Antibody Fv variants against the ribonuclease VapC

The target was VapC, a bacterial ribonuclease. Its site was a largely helical surface with adjoining loops, where nonpolar side chains lay among acidic residues and glutamines. Nothing was tested at the bench, so every structure and every effect on binding described here was a computed prediction.

Target sequence: MSHCVLDCSAALSWVLPGESDAATDALLDTVAAAGAVAPALWPFEVANVLLMAERRGRIMPAERQQALVLLGELQIHIDGQAVARAWTDTLALAQVHRLTVYDASYLELAVRLGLPLASRDMELRSAASACGVSLSI

Starting Fv: VH: QVQLVQSGAEVKKPGASVKVSCKAFGYTSRLDYIHWVRQAPGQGLEWVGWILPRVGITRYAQKFQGRVTMTRDTSISTAYMELSRLRSDDTAVYYCARTELFSSPKMDSWGQGTMVTVSS VL: DIQMTQSPSSVSASVGDRVTIACQASQYIGSLLNWYQQRPGKAPQLLIYAATRLESGVPSRFSGSGSGTDFTLTINSLQPEDFATYYCQQYLGSIYTFGGGTKLEIK

This is the structural model for those sequences.
């Protein structure tokens, strides 16, 4: 059983230099033990942020590789139903909470599964709180 | 500076298991990997695997899959490597070594080595 | 697993000589290669990382070159303490493989 819906920003805090704190480290421990779920967008977002960090010189190619290995060993399950809801529930949540549709895909998944949403994005956290699915991190 | 200190030499019979420890002293990064590398007498270095002690994730060389288990006790900053169903060709010095997530993967700190002898 | 082939397996040389040691990967590994020195009875020590970068505290007479599949360690003006065994090591996909080693002996 998964502990939370895992936003890209929360996962990247574990693997990018200077981005972790006590709360995100505690989340890593919990996700390593209990797993997490993410929408189909998640692996693309992770890969893109790491690649851009490498291109900007923030990390080396070997560091991108190690980050992906770490994240790939965690039990982060990709939800199969998120795509089907992109033009319905997800779009509606994006409009109501003034999110991008990409960010709203995380919120829709949290609401549908009844799981807390782990994110460091303030706007997404506010929307999650309004829907009763926020996670303190 | 990180210092790695390993448990003492072991003599085992074929078919037994051995568990070697590697204790870290000094400051470590939030996500340090502990590697195990062995060297049979007169032979080269052979990577056995790594553990990420913070979360217990492991990866093993294919040759050792099914015979090696790496564990840790974070409360005492110690990593362990256990090798089962020992054979005479497992006789080697077993080193632990550290790499950091936030730098190029380089084994920049090594333990002193633990001699494991497997003899009938 | 990726195979690493070192050559030569041993080399005899004199103090002051220049020595070149080669390492070849069985597939493309980019710059994901390190070089280590091991003296008899001692743990290995890192010399070069990311194929070409000199580790802090390592003398400038050591240098690494190459990328892709073919790599070289060069030692200029050998010193007595340089007689040791040298290993290359690749780490693509966070799987580590060492070359077979090159023993550098005094002539």
């Amino acid at each position: 059983m998964s502990h939370c819906v895992l936003d890209c920003s929360a996962a990247l805090s574990w693997v990018l230099p200077g981005e972790s704190d006590a709360a995100t480290d505690a989340l890593l421990d919990t996700v390593a033990a209990a797993g997490a779920v993410a929408p189909a967008l998640w692996p693309f977002e992770v890969a893109n942020v790491l690649l851009m960090a490498e291109r900007r010189g923030r990390i080396m190619p070997a560091e991108r590789q190690q980050a992906l290995v770490l994240l790939g060993e965690l039990q982060i399950h990709i939800d199969g139903q998120a795509v089907a809801r992109a033009w319905t529930d997800t779009l509606a949540l994006a409009q109501v909470h003034r999110l991008t549709v990409y960010d709203a895909s995380y919120l829709e998944l949290a609401v549908r599964l009844g799981l807390p949403l782990a994110s460091r994005d303030m706007e997404l956290r506010s929307a999650a709180s309004a829907c009763g699915v926020s996670l303190s991190i | 500076q990180v210092q790695l200190v390993q448990s003492g030499a072991e003599v085992k019979k074929p078919g037994a298991s051995v568990k070697v420890s590697c204790k870290a002293f000094g400051y470590t990064s939030r996500l340090d990997y502990i590697h195990w590398v062995r060297q049979a007498p007169g032979q080269g270095l052979e990577w056995v695997g790594w553990i990420l002690p913070r979360v217990g994730i492991t990866r093993y060389a294919q040759k050792f899959q099914g015979r090696v288990t790496m564990t840790r006790d974070t409360s005492i900053s110690t990593a362990y490597m256990e090798l089962s169903r020992l054979r005479s060709d497992d006789t080697a010095v077993y080193y632990c070594a550290r790499t950091e997530l936030f730098s190029s993967p380089k084994m920049d700190s090594w333990g002193q080595g633990t001699m494991v002898t497997v003899s009938s | 697993d990726i195979q690493m082939t070192q050559s030569p397996s041993s080399v005899s040389a004199s103090v002051g000589d220049r020595v070149t040691i080669a390492c070849q990967a069985s597939q493309y590994i980019g710059s994901l290669l390190n070089w280590y020195q091991q003296r008899p009875g001692k743990a290995p020590q890192l010399l070069i990382y990311a194929a070409t970068r000199l580790e802090s505290g390592v003398p400038s007479r050591f240098s690494g070159s190459g990328s892709g599949t073919d790599f070289t360690l060069t030692i200029n003006s050998l010193q007595p303490e340089d007689f040791a065994t040298y290993y290359c090591q690749q780490y693509l996909g966070s799987i580590y493989t060492f070359g077979g080693g090159t023993k550098l002996e005094i002539k």

Residues were numbered sequentially along each chain, with H: marking the binder's heavy chain, L: its light chain, and no prefix the target. Each step was made from the current lead and compared with it, beginning with the starting Fv.

Step 1 was H:Arg30Ser in CDR-H1, which ranked far lower. The arginine had formed a salt bridge with Asp25, hydrogen-bonded to Ser20 and the backbone of Trp14, and lain against all of them. The variant could not be placed reliably, so its contacts were unknown. Serine, short and neutral, probably could neither span these residues nor answer the aspartate's charge.

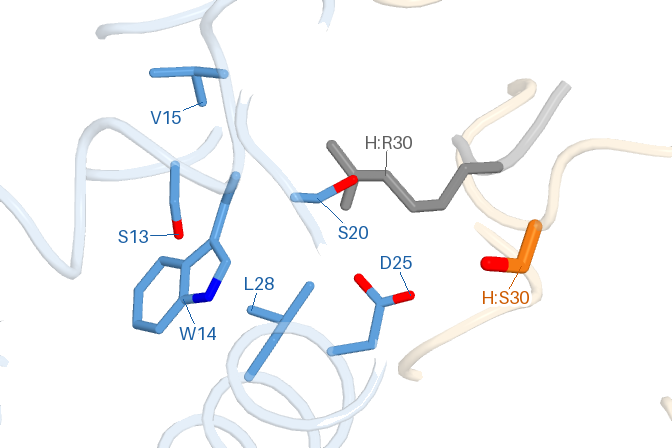
H:Arg30Ser near Trp14, Ser20 and Asp25, with the old side chain gray, the new one orange and target residues blue. Dashes in these pictures mark polar contacts in a single prediction; the text counts only contacts that most of the models share.

In step 2, L:Leu32Thr in CDR-L1 ranked lower. Leucine had rested against Ala62, and the threonine variant had no dependable modelled position. An alanine offers only a small nonpolar surface, which a shorter, more polar side chain may have covered poorly.

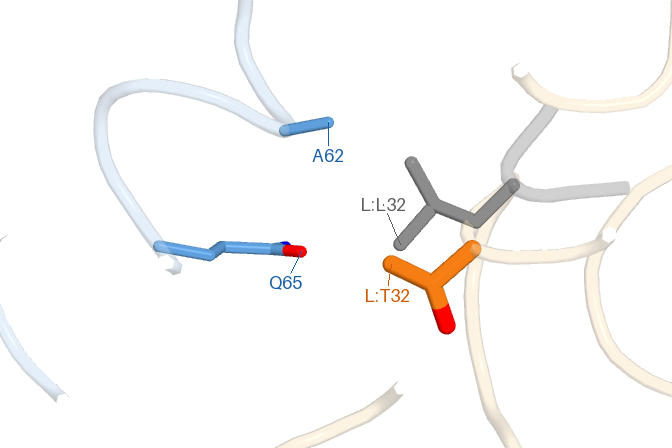
L:Leu32Thr beside target residues Ala62 and Gln65.

Step 3, H:Ser103Tyr in CDR-H3, also ranked lower. The serine had only grazed Glu63 and Gln66, and the variant's placement was uncertain. With little contact to lose, a lack of room for the aromatic ring was a possible cause.

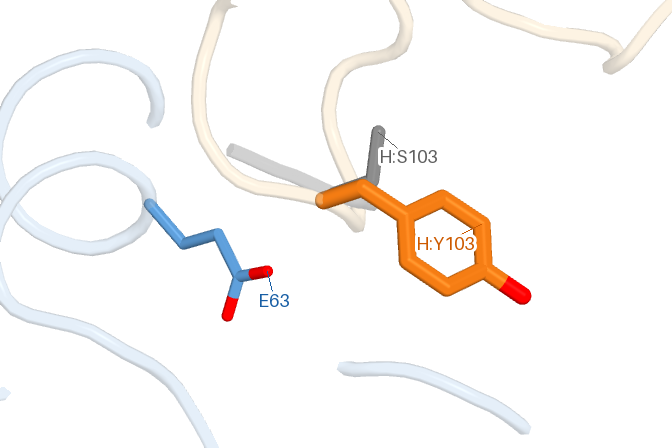
H:Ser103Tyr with the target's Glu63.

Step 4 combined H:Arg54Asn/H:Ile57Arg in CDR-H2, and the pair ranked lower. H:Arg54 had lain against Asp25 and formed a salt bridge with Asp29, while H:Ile57 had leaned on Glu73. No trustworthy arrangement emerged for the variant. Either the loss of charge near the aspartates or the replacement of a compact nonpolar residue could have been responsible.

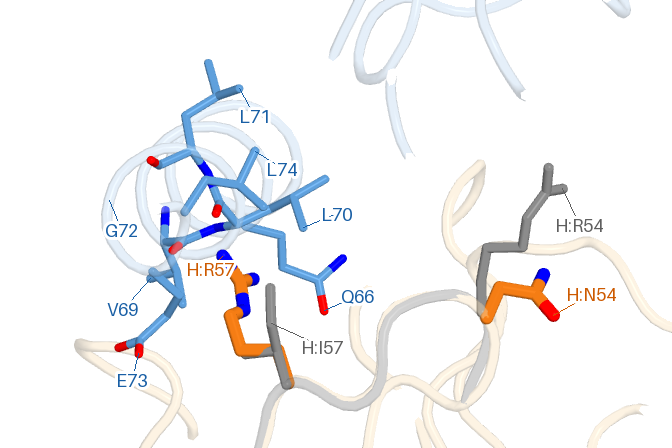
H:Arg54Asn/H:Ile57Arg laid onto the earlier design's pose, with target residues including Val69, Leu70 and Glu73.

With H:Phe102Trp in CDR-H3, step 5 ranked far lower. Phenylalanine had sat on a nonpolar patch made by Val15, Leu16 and Pro17. Tryptophan is also aromatic, so the result suggested a fit too close for its larger ring, although the variant's structure was too uncertain to confirm this. The starting Fv remained the current lead.

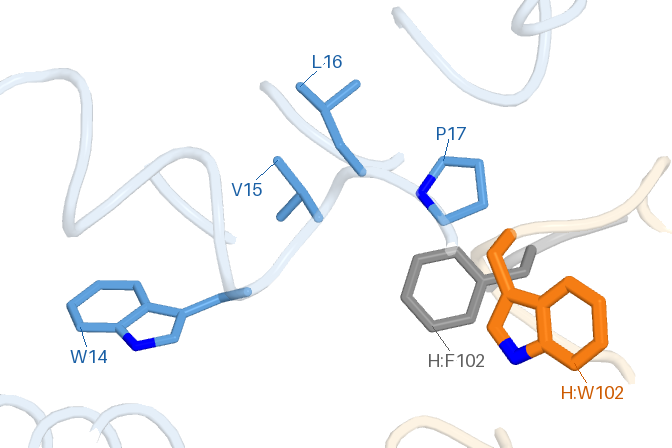
H:Phe102Trp beside Val15, Leu16 and Pro17 of the target.

Step 6 introduced H:Val55Ile/L:Gly93Leu and ranked far higher. In CDR-H2, isoleucine met Leu28 and Ala32 as valine had, but with an extra carbon. In CDR-L3, leucine kept the backbone hydrogen bond that glycine had made to Gln65 and added packing against that residue. H:Leu52 also came into contact with Leu70. Fuller nonpolar packing was a plausible explanation, though neither mutation was tried alone and the credit could not be divided. Both were carried forward in the current lead.

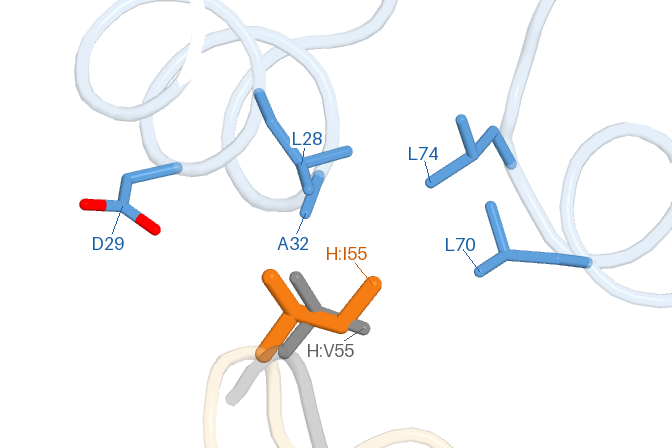
H:Val55Ile among target residues Leu28, Ala32, Leu70 and Leu74.

Step 7, H:Ser103Glu, ranked about level with the current lead and was not kept. Like serine, glutamate made only glancing contact with Glu63 and Gln66. A negative charge near Glu63 might have been costly, but the flexible side chain perhaps turned toward solvent in a way the bulkier tyrosine could not.

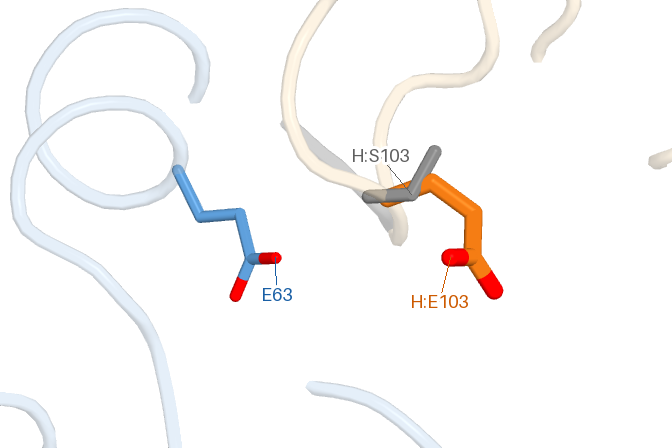
H:Ser103Glu next to the target's Glu63.

L:Leu32Val ranked lower in step 8. Valine still reached Ala62, but L:Tyr91 lost its backbone hydrogen bond to Gln65 and H:Arg54 no longer lay against Asp25. Since valine is nonpolar, polarity alone could not account for both this result and the threonine one. Both replacements are shorter than leucine and branch next to the backbone, which pointed to a need for leucine's reach or shape.

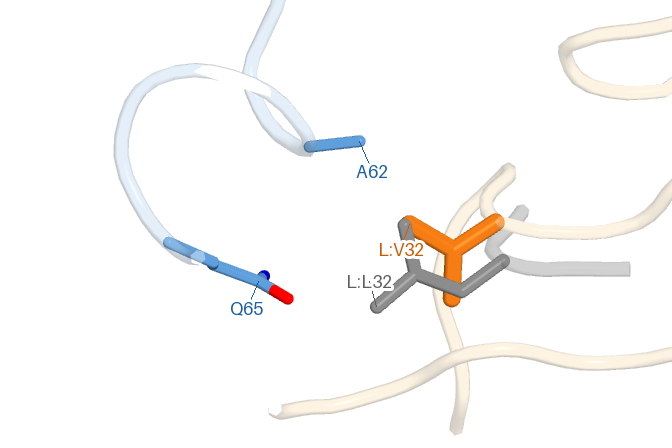
L:Leu32Val with Ala62 and Gln65 of the target.

Step 9 made the CDR-H3 mutation H:Pro105Ala, and the design ranked higher. Proline had packed against Ala62, whereas alanine merely brushed Gln66. The neighbouring H:Ser104, however, gained a hydrogen bond to Glu63. Removing the proline ring may have freed the loop to bring that serine into position. The alanine became part of the current lead.

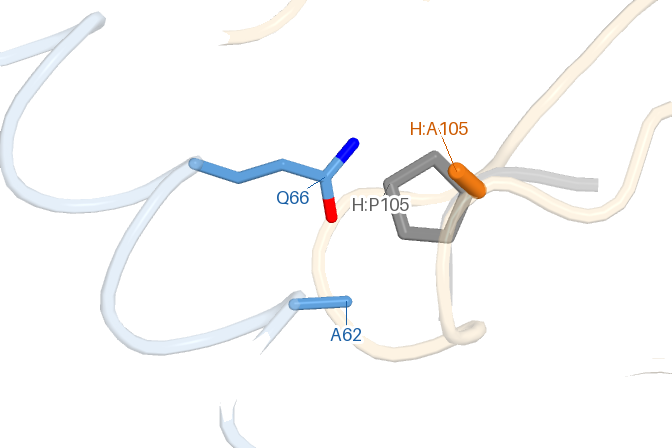
H:Pro105Ala near target residues Ala62 and Gln66.

In step 10, L:Tyr91His in CDR-L3 ranked higher and was also carried forward. Tyrosine had rested on Ala62 and hydrogen-bonded to Gln65 through its backbone, while histidine retained only a light touch on Ala62. Meanwhile, L:Leu32 gained contact with Gln65. The smaller ring might have let the light chain settle differently, but the contacts at the mutated position did not explain the improvement.

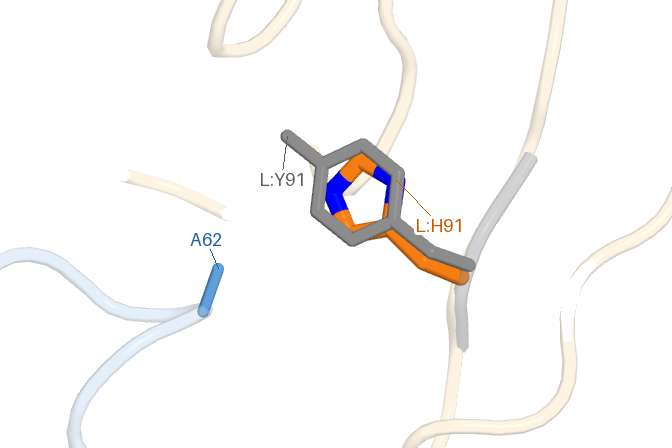
L:Tyr91His beside the target's Ala62.

Step 11, H:Arg54His/L:Ala50Leu, ranked far lower. Histidine made a hydrogen bond to Asp29 in place of the salt bridge and gave up the contact with Asp25. H:Arg30 shifted toward those aspartates, forming a salt bridge with Asp29 while losing its hold on Trp14 and its hydrogen bond to Ser20. In CDR-L2, alanine had skimmed Met60, and leucine did little more against Met60 and Pro61. The displacement of H:Arg30 seemed a likely cost, although a contribution from the leucine could not be excluded.

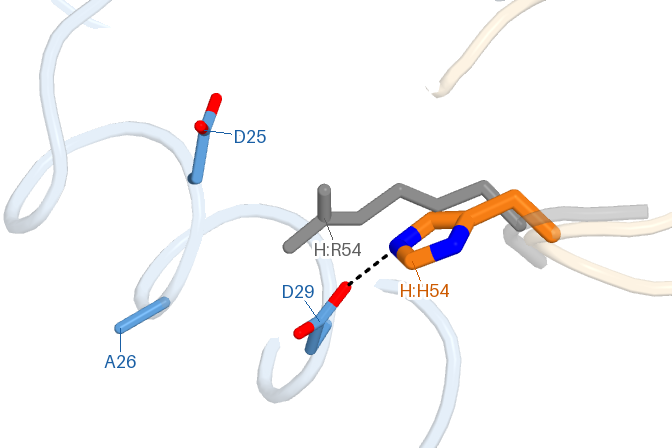
H:Arg54His with target residues Asp25, Ala26 and Asp29.

The ranking was essentially unchanged by H:Arg59His in step 12, and the current lead stood. This CDR-H2 arginine had touched Val69 and formed a salt bridge with Glu73, whereas histidine offered just a hydrogen bond to Glu73. The salt bridge apparently added little, as often happens when water competes for a charged pair.

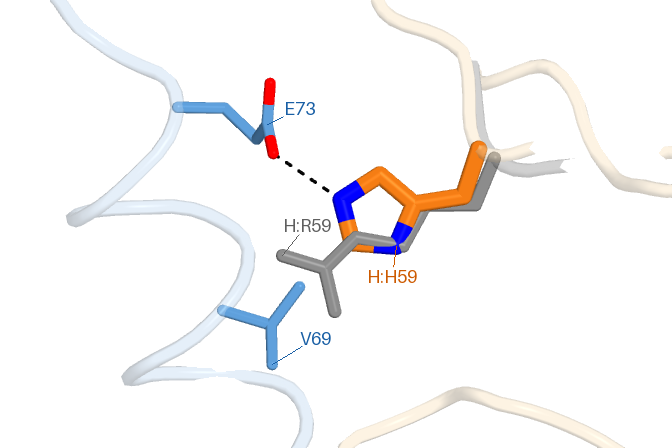
H:Arg59His near Val69 and Glu73 of the target.

Step 13 placed L:Leu92Phe in CDR-L3 and ranked about the same. Leucine had scarcely reached Gln65, and phenylalanine packed against it. Extra contact between a ring and this polar residue brought no evident predicted benefit, and the leucine stayed.

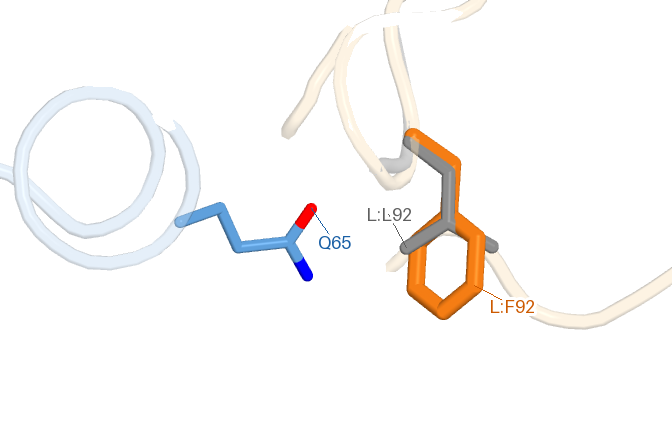
L:Leu92Phe alongside the target's Gln65.

H:Leu101Lys in CDR-H3, step 14, ranked lower. Leucine had fitted against Val15 and Gln66, and lysine exchanged that packing for a hydrogen bond to the Trp14 backbone. H:Arg30 lost its own hydrogen bond to that backbone, together with its packing against Trp14 and Ser20. The lysine appeared to compete with the arginine for the same partner while leaving a nonpolar surface less well covered.

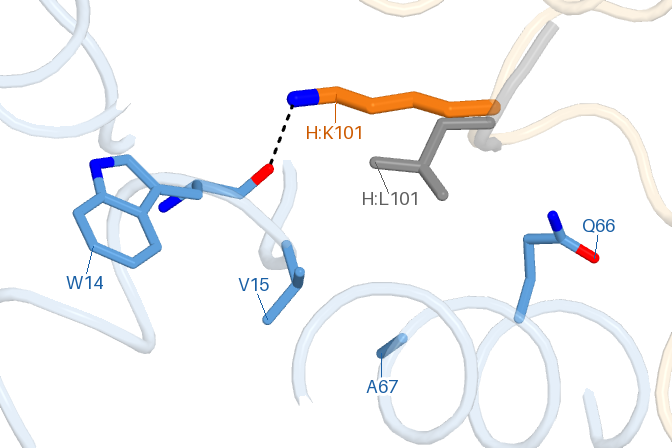
H:Leu101Lys among target residues Trp14, Val15, Gln66 and Ala67.

Step 15 paired H:Arg54Tyr/L:Leu92Asn and ranked lower. Tyrosine lay against Leu28 and hydrogen-bonded to Asp29, replacing arginine's salt bridge and its contact with Asp25. Asparagine turned a faint contact with Gln65 into a hydrogen bond, and H:Ser104 reached Met60. As in step 11, though, H:Arg30 paired with Asp29 and lost its Trp14 contacts and its hydrogen bond to Ser20. The repeated pattern suggested that a positive charge at H:54 satisfied Asp29 and so left H:Arg30 in place. This remained an inference, because H:Arg54 was never mutated alone.

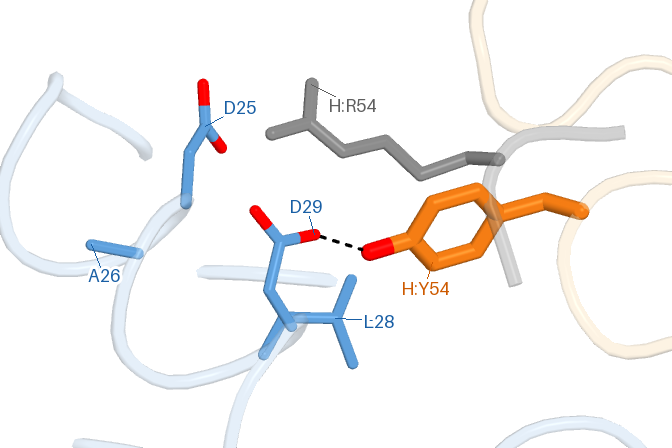
H:Arg54Tyr beside Asp25, Leu28 and Asp29 of the target.

In step 16, H:Arg59Ile ranked roughly even with the current lead and was not adopted. Isoleucine packed against Glu73, without the salt bridge or the Val69 contact, and H:Leu31 picked up a contact with Leu28. Together with the histidine result, this indicated that the position accepted charged, polar and nonpolar side chains.

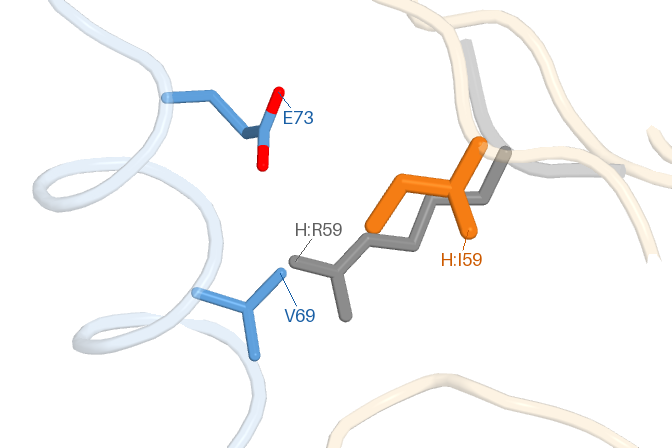
H:Arg59Ile with target residues Val69 and Glu73.

The best design overall was the one reached in step 10, carrying H:Val55Ile/H:Pro105Ala/L:Tyr91His/L:Gly93Leu. It ranked far higher than the starting Fv, and its interface was predicted with confidence.

Final Fv: VH: QVQLVQSGAEVKKPGASVKVSCKAFGYTSRLDYIHWVRQAPGQGLEWVGWILPRIGITRYAQKFQGRVTMTRDTSISTAYMELSRLRSDDTAVYYCARTELFSSAKMDSWGQGTMVTVSS VL: DIQMTQSPSSVSASVGDRVTIACQASQYIGSLLNWYQQRPGKAPQLLIYAATRLESGVPSRFSGSGSGTDFTLTINSLQPEDFATYYCQQHLLSIYTFGGGTKLEIK

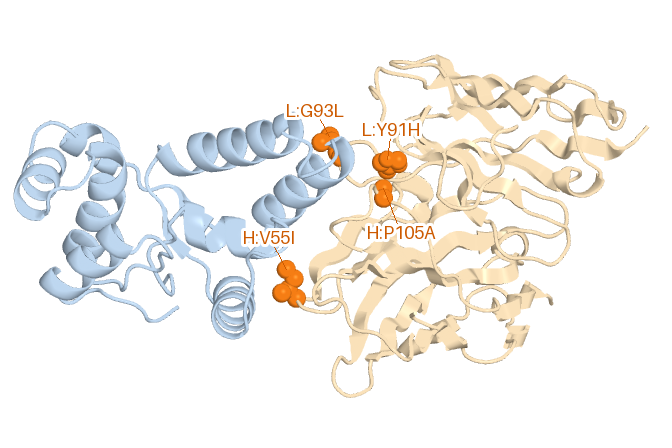
The whole final complex, with VapC pale blue, the binder pale orange and the side chains that differ from the start as orange spheres.

Against this target, the predictions favored a heavy chain that brought long, positive side chains to the aspartates and well-fitted nonpolar ones to the patch beside them. H:Arg30 linked Trp14, Ser20 and Asp25, probably helped by H:Arg54 pairing with Asp29. H:Leu101 covered Val15 and Gln66, and H:Phe102 covered Val15, Leu16 and Pro17. In CDR-H2, H:Trp50, H:Leu52 and H:Ile57 lined Val69, Leu70 and Glu73, though their individual importance was not established. Around Ala62 and Gln65, leucine was preferred at L:32. The larger aliphatic pair H:Ile55 and L:Leu93 was favored as a combination, as were alanine over proline at H:105 and histidine over tyrosine at L:91 individually.

The predictions argued against shortening H:Arg30 or L:Leu32, enlarging H:Phe102, and placing lysine at H:101 or tyrosine at H:103. Every variant that drew H:Arg30 away from Trp14 ranked lower, even when it made new hydrogen bonds. There was more latitude at H:59, and room for phenylalanine at L:92 or glutamate at H:103, where predicted binding changed little.